The starting design is a nanobody of 122 residues, set against halocyanin, a blue copper protein from Halobacteria.

Target sequence: MVTDGDQYYFDPIGLFVEPGTTATWVNVSGAHSTVAYAESNDQAETTRIPSDAEPWSSEVLSEADATFEHTLETTGTYDYFCGPHKSLGMIGRLVVGEPGGPATEGQPPDGELPDSQTIVDQGAVSYGDFAG

Starting nanobody: QVQLQESGGGLVQAGGSLRLSCAVSGSSLSILLVGWYRQAPGKQREFVASILTDGTTYYRDSVKGRFTISRDNAKNTVYLQMNSLKPEDTAVYYCNAADVREYRGGRGPDYWGQGTQVTVSS

Modelled complex:
Amino acid sequence: MVTDGDQYYFDPIGLFVEPGTTATWVNVSGAHSTVAYAESNDQAETTRIPSDAEPWSSEVLSEADATFEHTLETTGTYDYFCGPHKSLGMIGRLVVGEPGGPATEGQPPDGELPDSQTIVDQGAVSYGDFAG
Amino acid sequence: QVQLQESGGGLVQAGGSLRLSCAVSGSSLSILLVGWYRQAPGKQREFVASILTDGTTYYRDSVKGRFTISRDNAKNTVYLQMNSLKPEDTAVYYCNAADVREYRGGRGPDYWGQGTQVTVSS
Repeated sequence: MVTDGDQYYFDPIGLFVEPGTTATWVNVSGAHSTVAYAESNDQAETTRIPSDAEPWSSEVLSEADATFEHTLETTGTYDYFCGPHKSLGMIGRLVVGEPGGPATEGQPPDGELPDSQTIVDQGAVSYGDFAG
Repeated sequence: QVQLQESGGGLVQAGGSLRLSCAVSGSSLSILLVGWYRQAPGKQREFVASILTDGTTYYRDSVKGRFTISRDNAKNTVYLQMNSLKPEDTAVYYCNAADVREYRGGRGPDYWGQGTQVTVSS
């Protein structure tokens, strides 16, 4: 999770993991959170994680190297956002095992994400490569 | 063009209080994400607090319970009430704003004030 001048982003913006992997978000700079696009999270406008997946919502991490962890069991595509910077388009994507679920259709309300199959094929999509 | 003007800094004894103001011109608070940041000499600028367009607030853990961010739409001004000040709160405090309509993919122009010095003596 990065603040770099006038940029707020997740890097990589797209990441492939195997089912059962514990993903770790590391706060590099600034103050950020990671929140799944899930109905249980009030700030989320839509659901963009697999229907039987465990949602998550971190606190705001404001210290360098602070971390948040979430274990990803259910196969599919998971879209997430930064609470403080959602309206600025700070969003990301995980693909667990293979693409699937509601996130495979359209784009999130807050911006664009790499195609799920591209993430699987490449293992990770950097923010810099995707944003241009 | 959005312009930000901080005021209210100064010298205060530990345990004291200050209220910082960020007067905004050139845009409305209804479309701005506004935050307070601080930078001590030799350190990186760090987040303190923010208030979103819908009024939701976020705080750095070390200031939670002591600092309160608020806004007054009639005065187009954002405030940081700082209570129970400690010497480690000594820094230049900066106001920052982002116009949510101008951002795409986490990128856009942000606006900074010139900063106001807060010094907390022990």

Residues are numbered sequentially along each chain, without an antibody numbering scheme. Nothing here is measured: the structures are computed, and each change in binding reflects a model's judgment of the interface.

The nanobody sits over the target's Leu88, touching it with Leu33 from CDR1 and with Ala98, Val100 and Tyr103 from CDR3. Further along, CDR3 meets the target's Tyr8 and Tyr127. CDR2 rests on the loop around the target's Pro84, and framework Arg60 forms a salt bridge with the target's Glu63. Each mutant is built from, and compared with, the best design so far, called the template.

Gly106 in CDR3 makes backbone hydrogen bonds with the target's Tyr8 and Leu88. True or false: the G106L mutant would outperform the template in predicted binding?

Prediction: False, it would underperform badly, and the model cannot place it with confidence. Such close backbone pairing probably leaves little room for a leucine side chain.

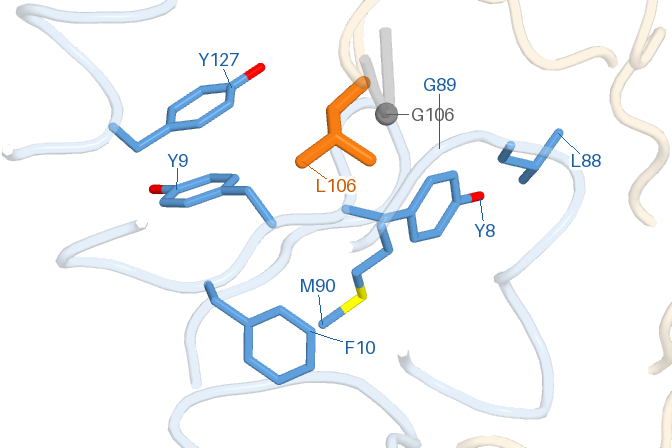
G106L near the target's Tyr8, Leu88 and Tyr127, with the old residue gray, the new one orange and the target blue. Only one of the repeated predictions is pictured each time, with dashes for its possible hydrogen bonds; the text counts only contacts that most of the models share.

Tyr58 in CDR2 lies against the target's Val60, Gly83 and Pro84. True or false: the Y58R mutant is expected to bind less tightly than the template?

Prediction: True, much less tightly, with no dependable binding position. A flexible, charged arginine is probably a poor substitute for a flat ring on this largely nonpolar patch.

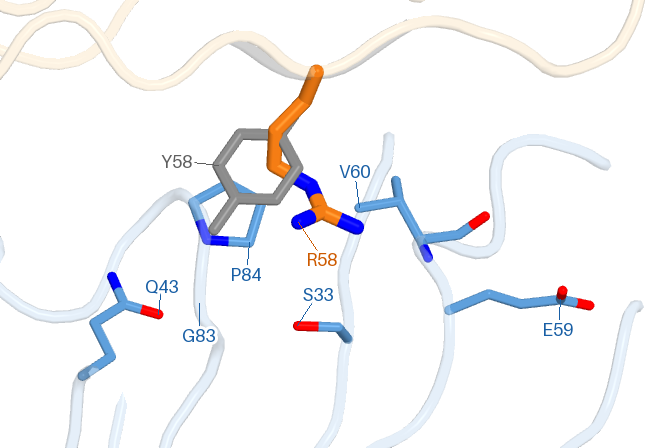
Y58R laid onto the earlier design's pose, near the target's Val60, Gly83 and Pro84.

Tyr103 in CDR3 rests on the target's Tyr8 and Leu88. If you don't mind my asking, does Y103D reduce the nanobody's modelled hold?

Prediction: Yes, the hold is sharply reduced, and the arrangement becomes uncertain. Aspartate likely gives up the ring's packing while bringing negative charge toward the target's Asp6.

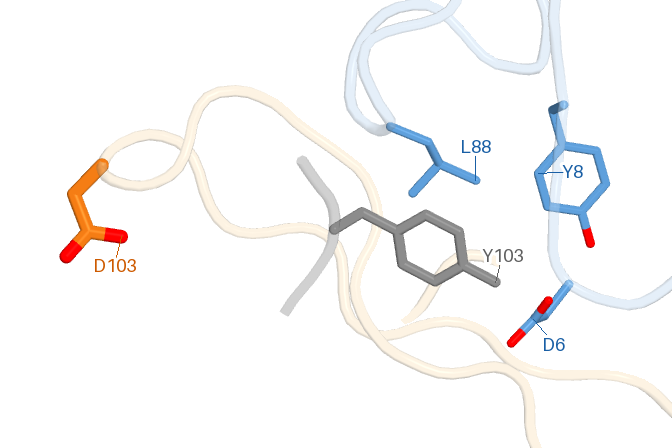
Y103D laid onto the earlier design's pose, near the target's Asp6, Tyr8 and Leu88.

The binder's Leu33 touches the target's Leu88, its Tyr58 covers the Pro84 patch, and its Gly105 backbone hydrogen-bonds to the target's Tyr127. Any predicted binding penalty from L33Y+Y58D+G105R?

Prediction: Yes, a large one, and no convincing complex emerges. Losing the Tyr58 ring may be enough, though the bulkier residues at 33 and 105 could also crowd the interface.

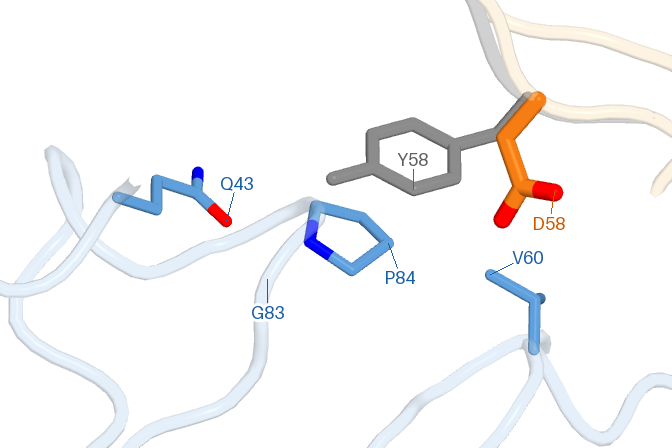
Y58D laid onto the earlier design's pose, near the target's Gln43, Val60, Gly83 and Pro84.

Ile31 in CDR1 has no lasting contact with the target. Would the model prefer the I31R mutant over the template?

Prediction: Yes, it binds better, and it becomes the template. Arg31 makes no consistent contact either, so the contacts do not explain the gain.

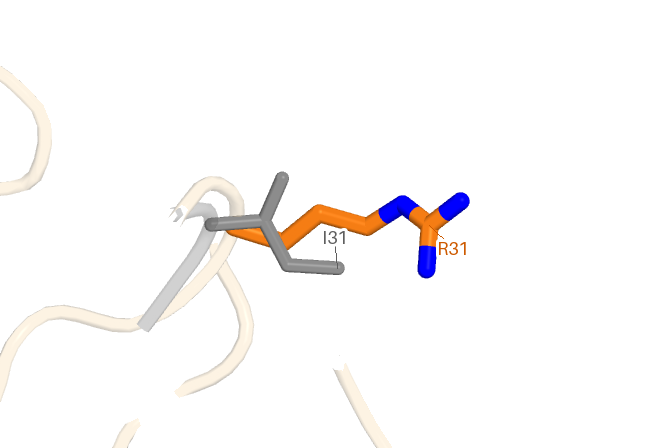
I31R, with no target residue close enough to be drawn.

In this template, the binder's Tyr58 hydrogen-bonds to the target's Gln43 as well as covering Val60, Gly83 and Pro84. True or false: the Y58N mutant would outperform the template in computed binding?

Prediction: False, it would fall far short, with no reliable placement. Asparagine is neutral and can form hydrogen bonds, so the loss suggests that the tyrosine's reach and broad ring matter, beyond any question of charge.

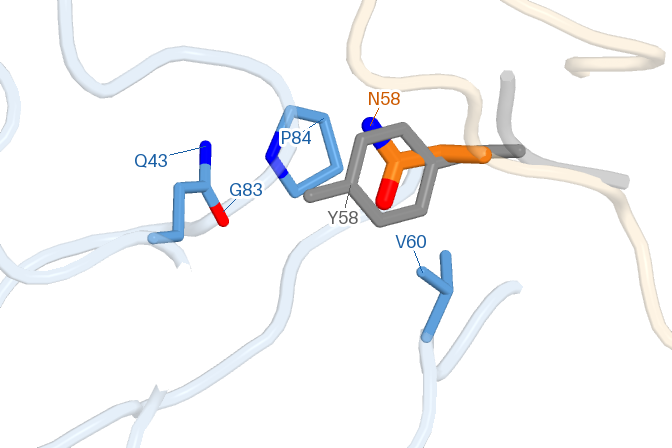
Y58N near the target's Gln43, Val60, Gly83 and Pro84.

Asp110 in CDR3 touches the target's Asp6 and Tyr8 and hydrogen-bonds to the latter. True or false: the D110A mutant is predicted to bind less tightly than the template?

Prediction: True, it binds less tightly. Ala110 touches only Asp6. The binder's Tyr103 gains packing and a hydrogen bond at that same target residue, but this apparently does not make up for the lost link to Tyr8.

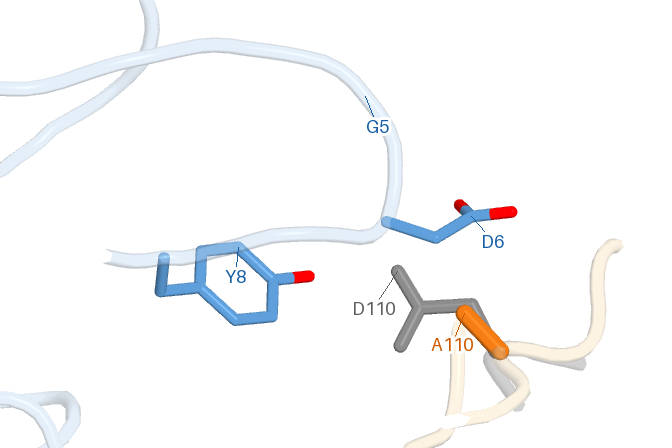
D110A near the target's Gly5, Asp6 and Tyr8.

The binder's Tyr103 still leans on the target's Tyr8 and Leu88. May I ask whether Y103N reduces the expected hold?

Prediction: Yes, greatly, and the model settles on no trustworthy position. Since neutral asparagine fares poorly just as aspartate does, the missing ring is a likelier cause than charge alone.

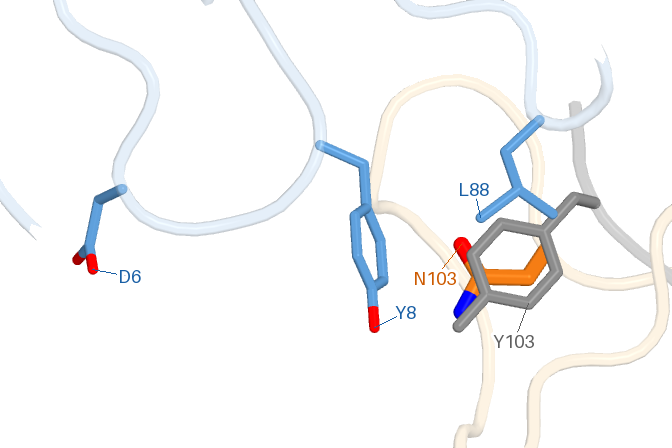
Y103N near the target's Asp6, Tyr8 and Leu88.

In CDR2, Leu52 touches the target's Pro84 and Thr56 makes no regular contact, while Val100 in CDR3 rests on the target's Ser87 and Leu88. Any modelled binding penalty from L52E+T56S+V100P?

Prediction: None; it's a bonus, and all three edits enter the template. Glu52 keeps the Pro84 contact, touches Ser87, and hydrogen-bonds to the Ser87 side chain and the backbone of the target's Lys86 and Ser87. Ser56 meets the target's Gln43, and Pro100 retains valine's partners. A carboxylate suits the exposed backbone amides at the start of a short helix, which is a plausible source of the gain, but no edit is tested alone.

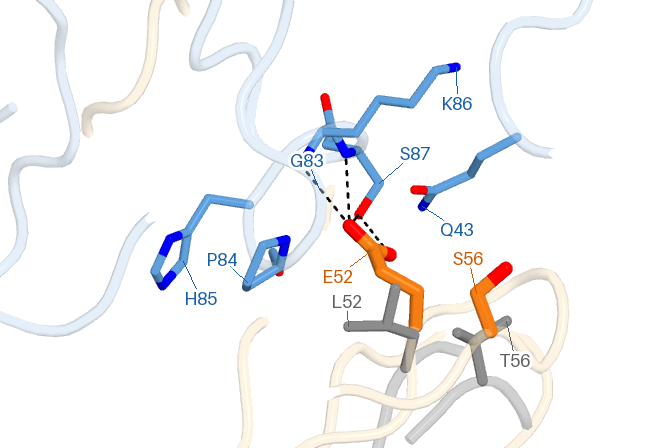
L52E and T56S near the target's Gln43, Pro84, Lys86 and Ser87.

Arg104 in CDR3 does not consistently touch the target. Would the R104H mutant be preferred over the template for predicted binding?

Prediction: No; the two are about level, and the template stays. His104 also makes no persistent contact, which probably explains the indifference. The binder's Ser56 loses touch with the target's Gln43 at no evident cost.

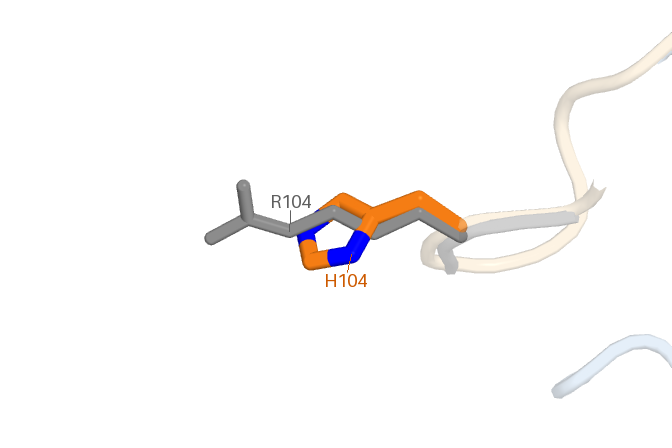
R104H, with no target residue near enough to appear.

The binder's Asp110 hydrogen-bonds to the target's Tyr8 and now sits close to the like charge of the target's Asp6. True or false: the D110E mutant would outperform the template in the model?

Prediction: True, it would, and the edit is kept. Glu110 preserves the hydrogen bond, packs against Tyr8 and is no longer in close opposition to Asp6. The extra methylene seems to ease repulsion while keeping the link that alanine cannot make.

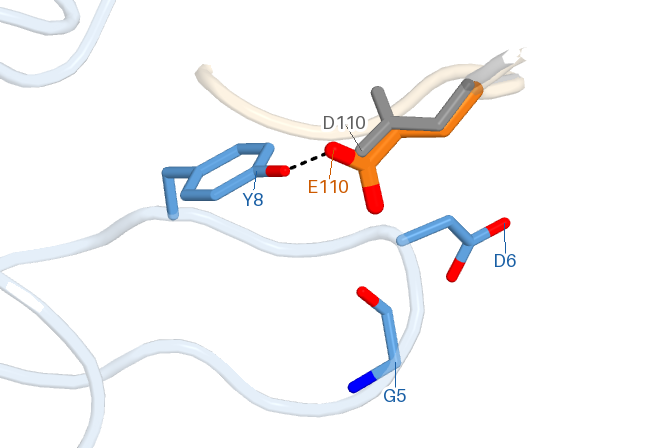
D110E near the target's Gly5, Asp6 and Tyr8.

In CDR3, Ala98 touches the target's Leu88, Arg104 has no stable partner, and Gly108 pairs backbone to backbone with the target's Asp6. True or false: the A98L+R104H+G108N mutant is expected to bind less tightly than the template?

Prediction: True, far less tightly. Leu98 reaches both Tyr8 and Leu88 on the target, Asn108 keeps the backbone bond, and His104 stays unengaged. Despite new contacts elsewhere, the binder's Tyr103 comes off Tyr8 and Leu88, and its Gly105 loses the bond to the target's Tyr127. That suggests a costly shift in CDR3, though no single edit can be blamed.

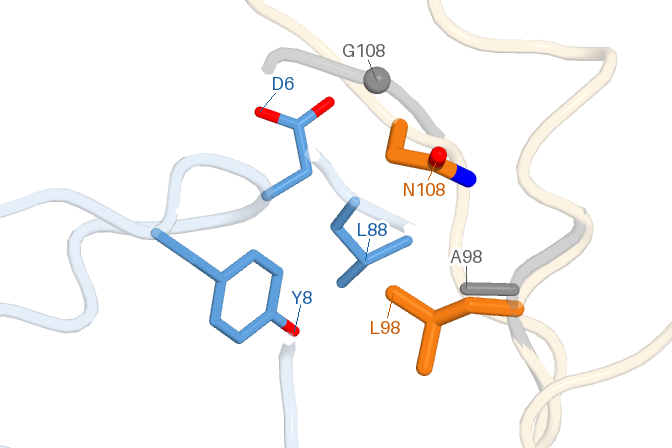
A98L and G108N near the target's Asp6, Tyr8 and Leu88.

The template's Tyr103 spans the target's Tyr8 and Leu88. I hope you don't mind my asking, but does Y103K reduce the computed hold?

Prediction: Yes, by a wide margin. Lys103 touches Leu88 and hydrogen-bonds to the backbone of the target's Asp6, but leaves Tyr8. The binder's Glu52 also loses the target's Pro84, and its Gly108 loses Asp6. A slender chain apparently cannot replace the ring, even with a charge that complements this acidic loop.

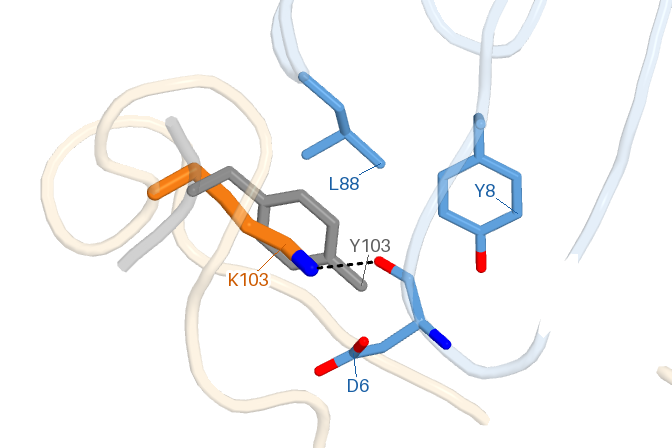
Y103K near the target's Asp6, Tyr8 and Leu88.

The binder's Gly108 makes its backbone hydrogen bond with the target's Asp6. Any expected binding penalty from G108S?

Prediction: Yes, a heavy one. Ser108 keeps that bond, and the binder's Glu110 now touches Asp6. However, the binder's Tyr103 slips off the target's Tyr8, and its Gly105 and Gly106 lose their bonds to the target's Tyr127 and Leu88, respectively. A side chain here may reshape the loop, with serine offering little in return.

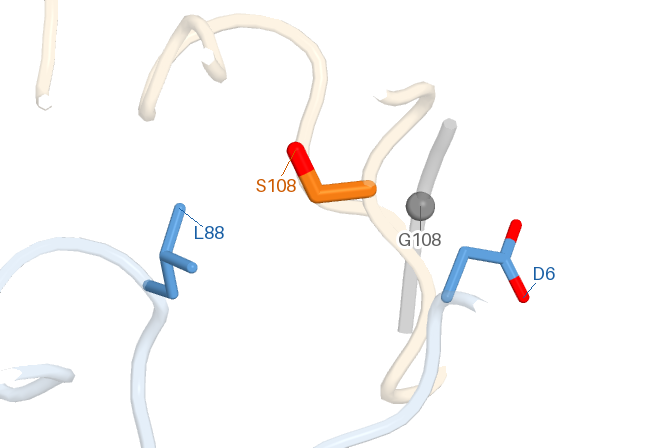
G108S near the target's Asp6 and Leu88.

The binder's Leu33 and Ala98 both touch the target's Leu88, and its Gly108 pairs with the target's Asp6. Would the model prefer the L33I+A98L+G108N mutant over the template?

Prediction: Yes, it binds better, and it becomes the template. Ile33 touches the target's His85 as well as Leu88, Leu98 spans Tyr8 and Leu88, and Asn108 trades its backbone bond for packing on Tyr8. The binder's Gly105 and Gly106 again lose their bonds to Tyr127 and Leu88, but this time Tyr103 stays seated. Fuller packing probably outweighs the losses. A98L and G108N also appear in a much poorer mutant, with R104H and without L33I, so their value seems to depend on the residues around them.

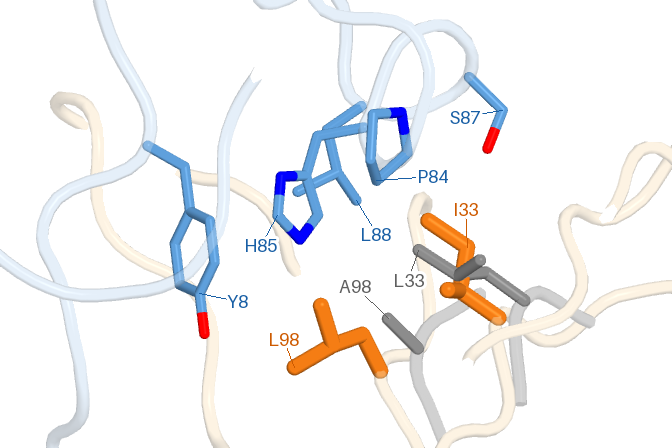
L33I and A98L near the target's Tyr8, His85 and Leu88.

The binder's Ser50 grazes the target's Pro84, and its Glu52 touches Pro84 and bonds to Lys86 and Ser87. Its Tyr103 rests on the target's Tyr8 and Leu88 and hydrogen-bonds to the Tyr8 backbone. True or false: the S50D+E52N+Y103V mutant would outperform the template in predicted binding?

Prediction: False, it would do far worse, and its position on the target is uncertain. Removing the ring at 103 could suffice, given the other substitutions there. Shortening Glu52 and putting a charge beside Pro84 may add to the loss.

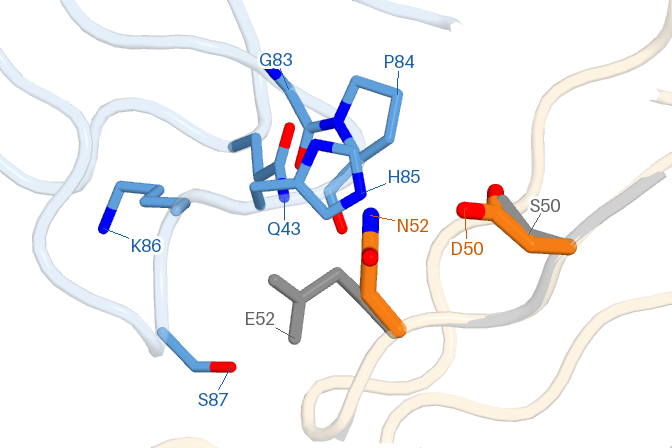
E52N and S50D laid onto the earlier design's pose, near the target's Pro84, Lys86 and Ser87.

The best design overall is the last template, I31R+L33I+L52E+T56S+A98L+V100P+G108N+D110E. It has a confidently modelled interface and is predicted to bind far better than the start.

Final nanobody: QVQLQESGGGLVQAGGSLRLSCAVSGSSLSRLIVGWYRQAPGKQREFVASIETDGSTYYRDSVKGRFTISRDNAKNTVYLQMNSLKPEDTAVYYCNALDPREYRGGRNPEYWGQGTQVTVSS

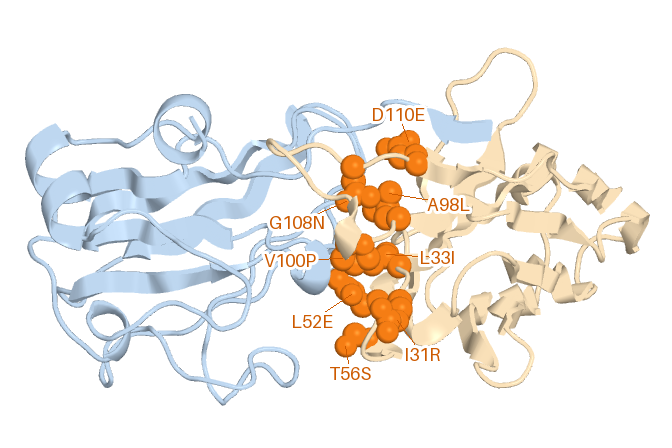
The whole final complex, with the target pale blue, the binder pale orange and the side chains that differ from the start as orange spheres.

What does this target want from a binder? The predictions favor nonpolar cover around its Leu88 and Tyr8, supplied here by the binder's Ile33, Leu98, Pro100 and Tyr103, and a tyrosine at binder position 58 over its Val60, Gly83 and Pro84. Both tyrosines are best left in place, as every mutant replacing either is predicted to bind far worse.

Around that core, the predictions favor polar groups with enough reach. Glutamate at binder position 110 bonds to the target's Tyr8 and, in the final complex, to Thr3 and the Asp6 backbone. Glutamate at 52 suits the target's Lys86 and Ser87, although it is favored only as part of a combination. The binder's Arg60 and Arg107 form salt bridges with the target's Glu63 and Asp4, and arginine at 31 is favored for reasons the contacts leave open.

The predictions argue against bulk at the binder's Gly106, alanine at 110 and a lone serine at 108. Edits at 33, 98 and 108 are best judged together, by whether they add packing while leaving Tyr103 against the target's Tyr8 and Leu88.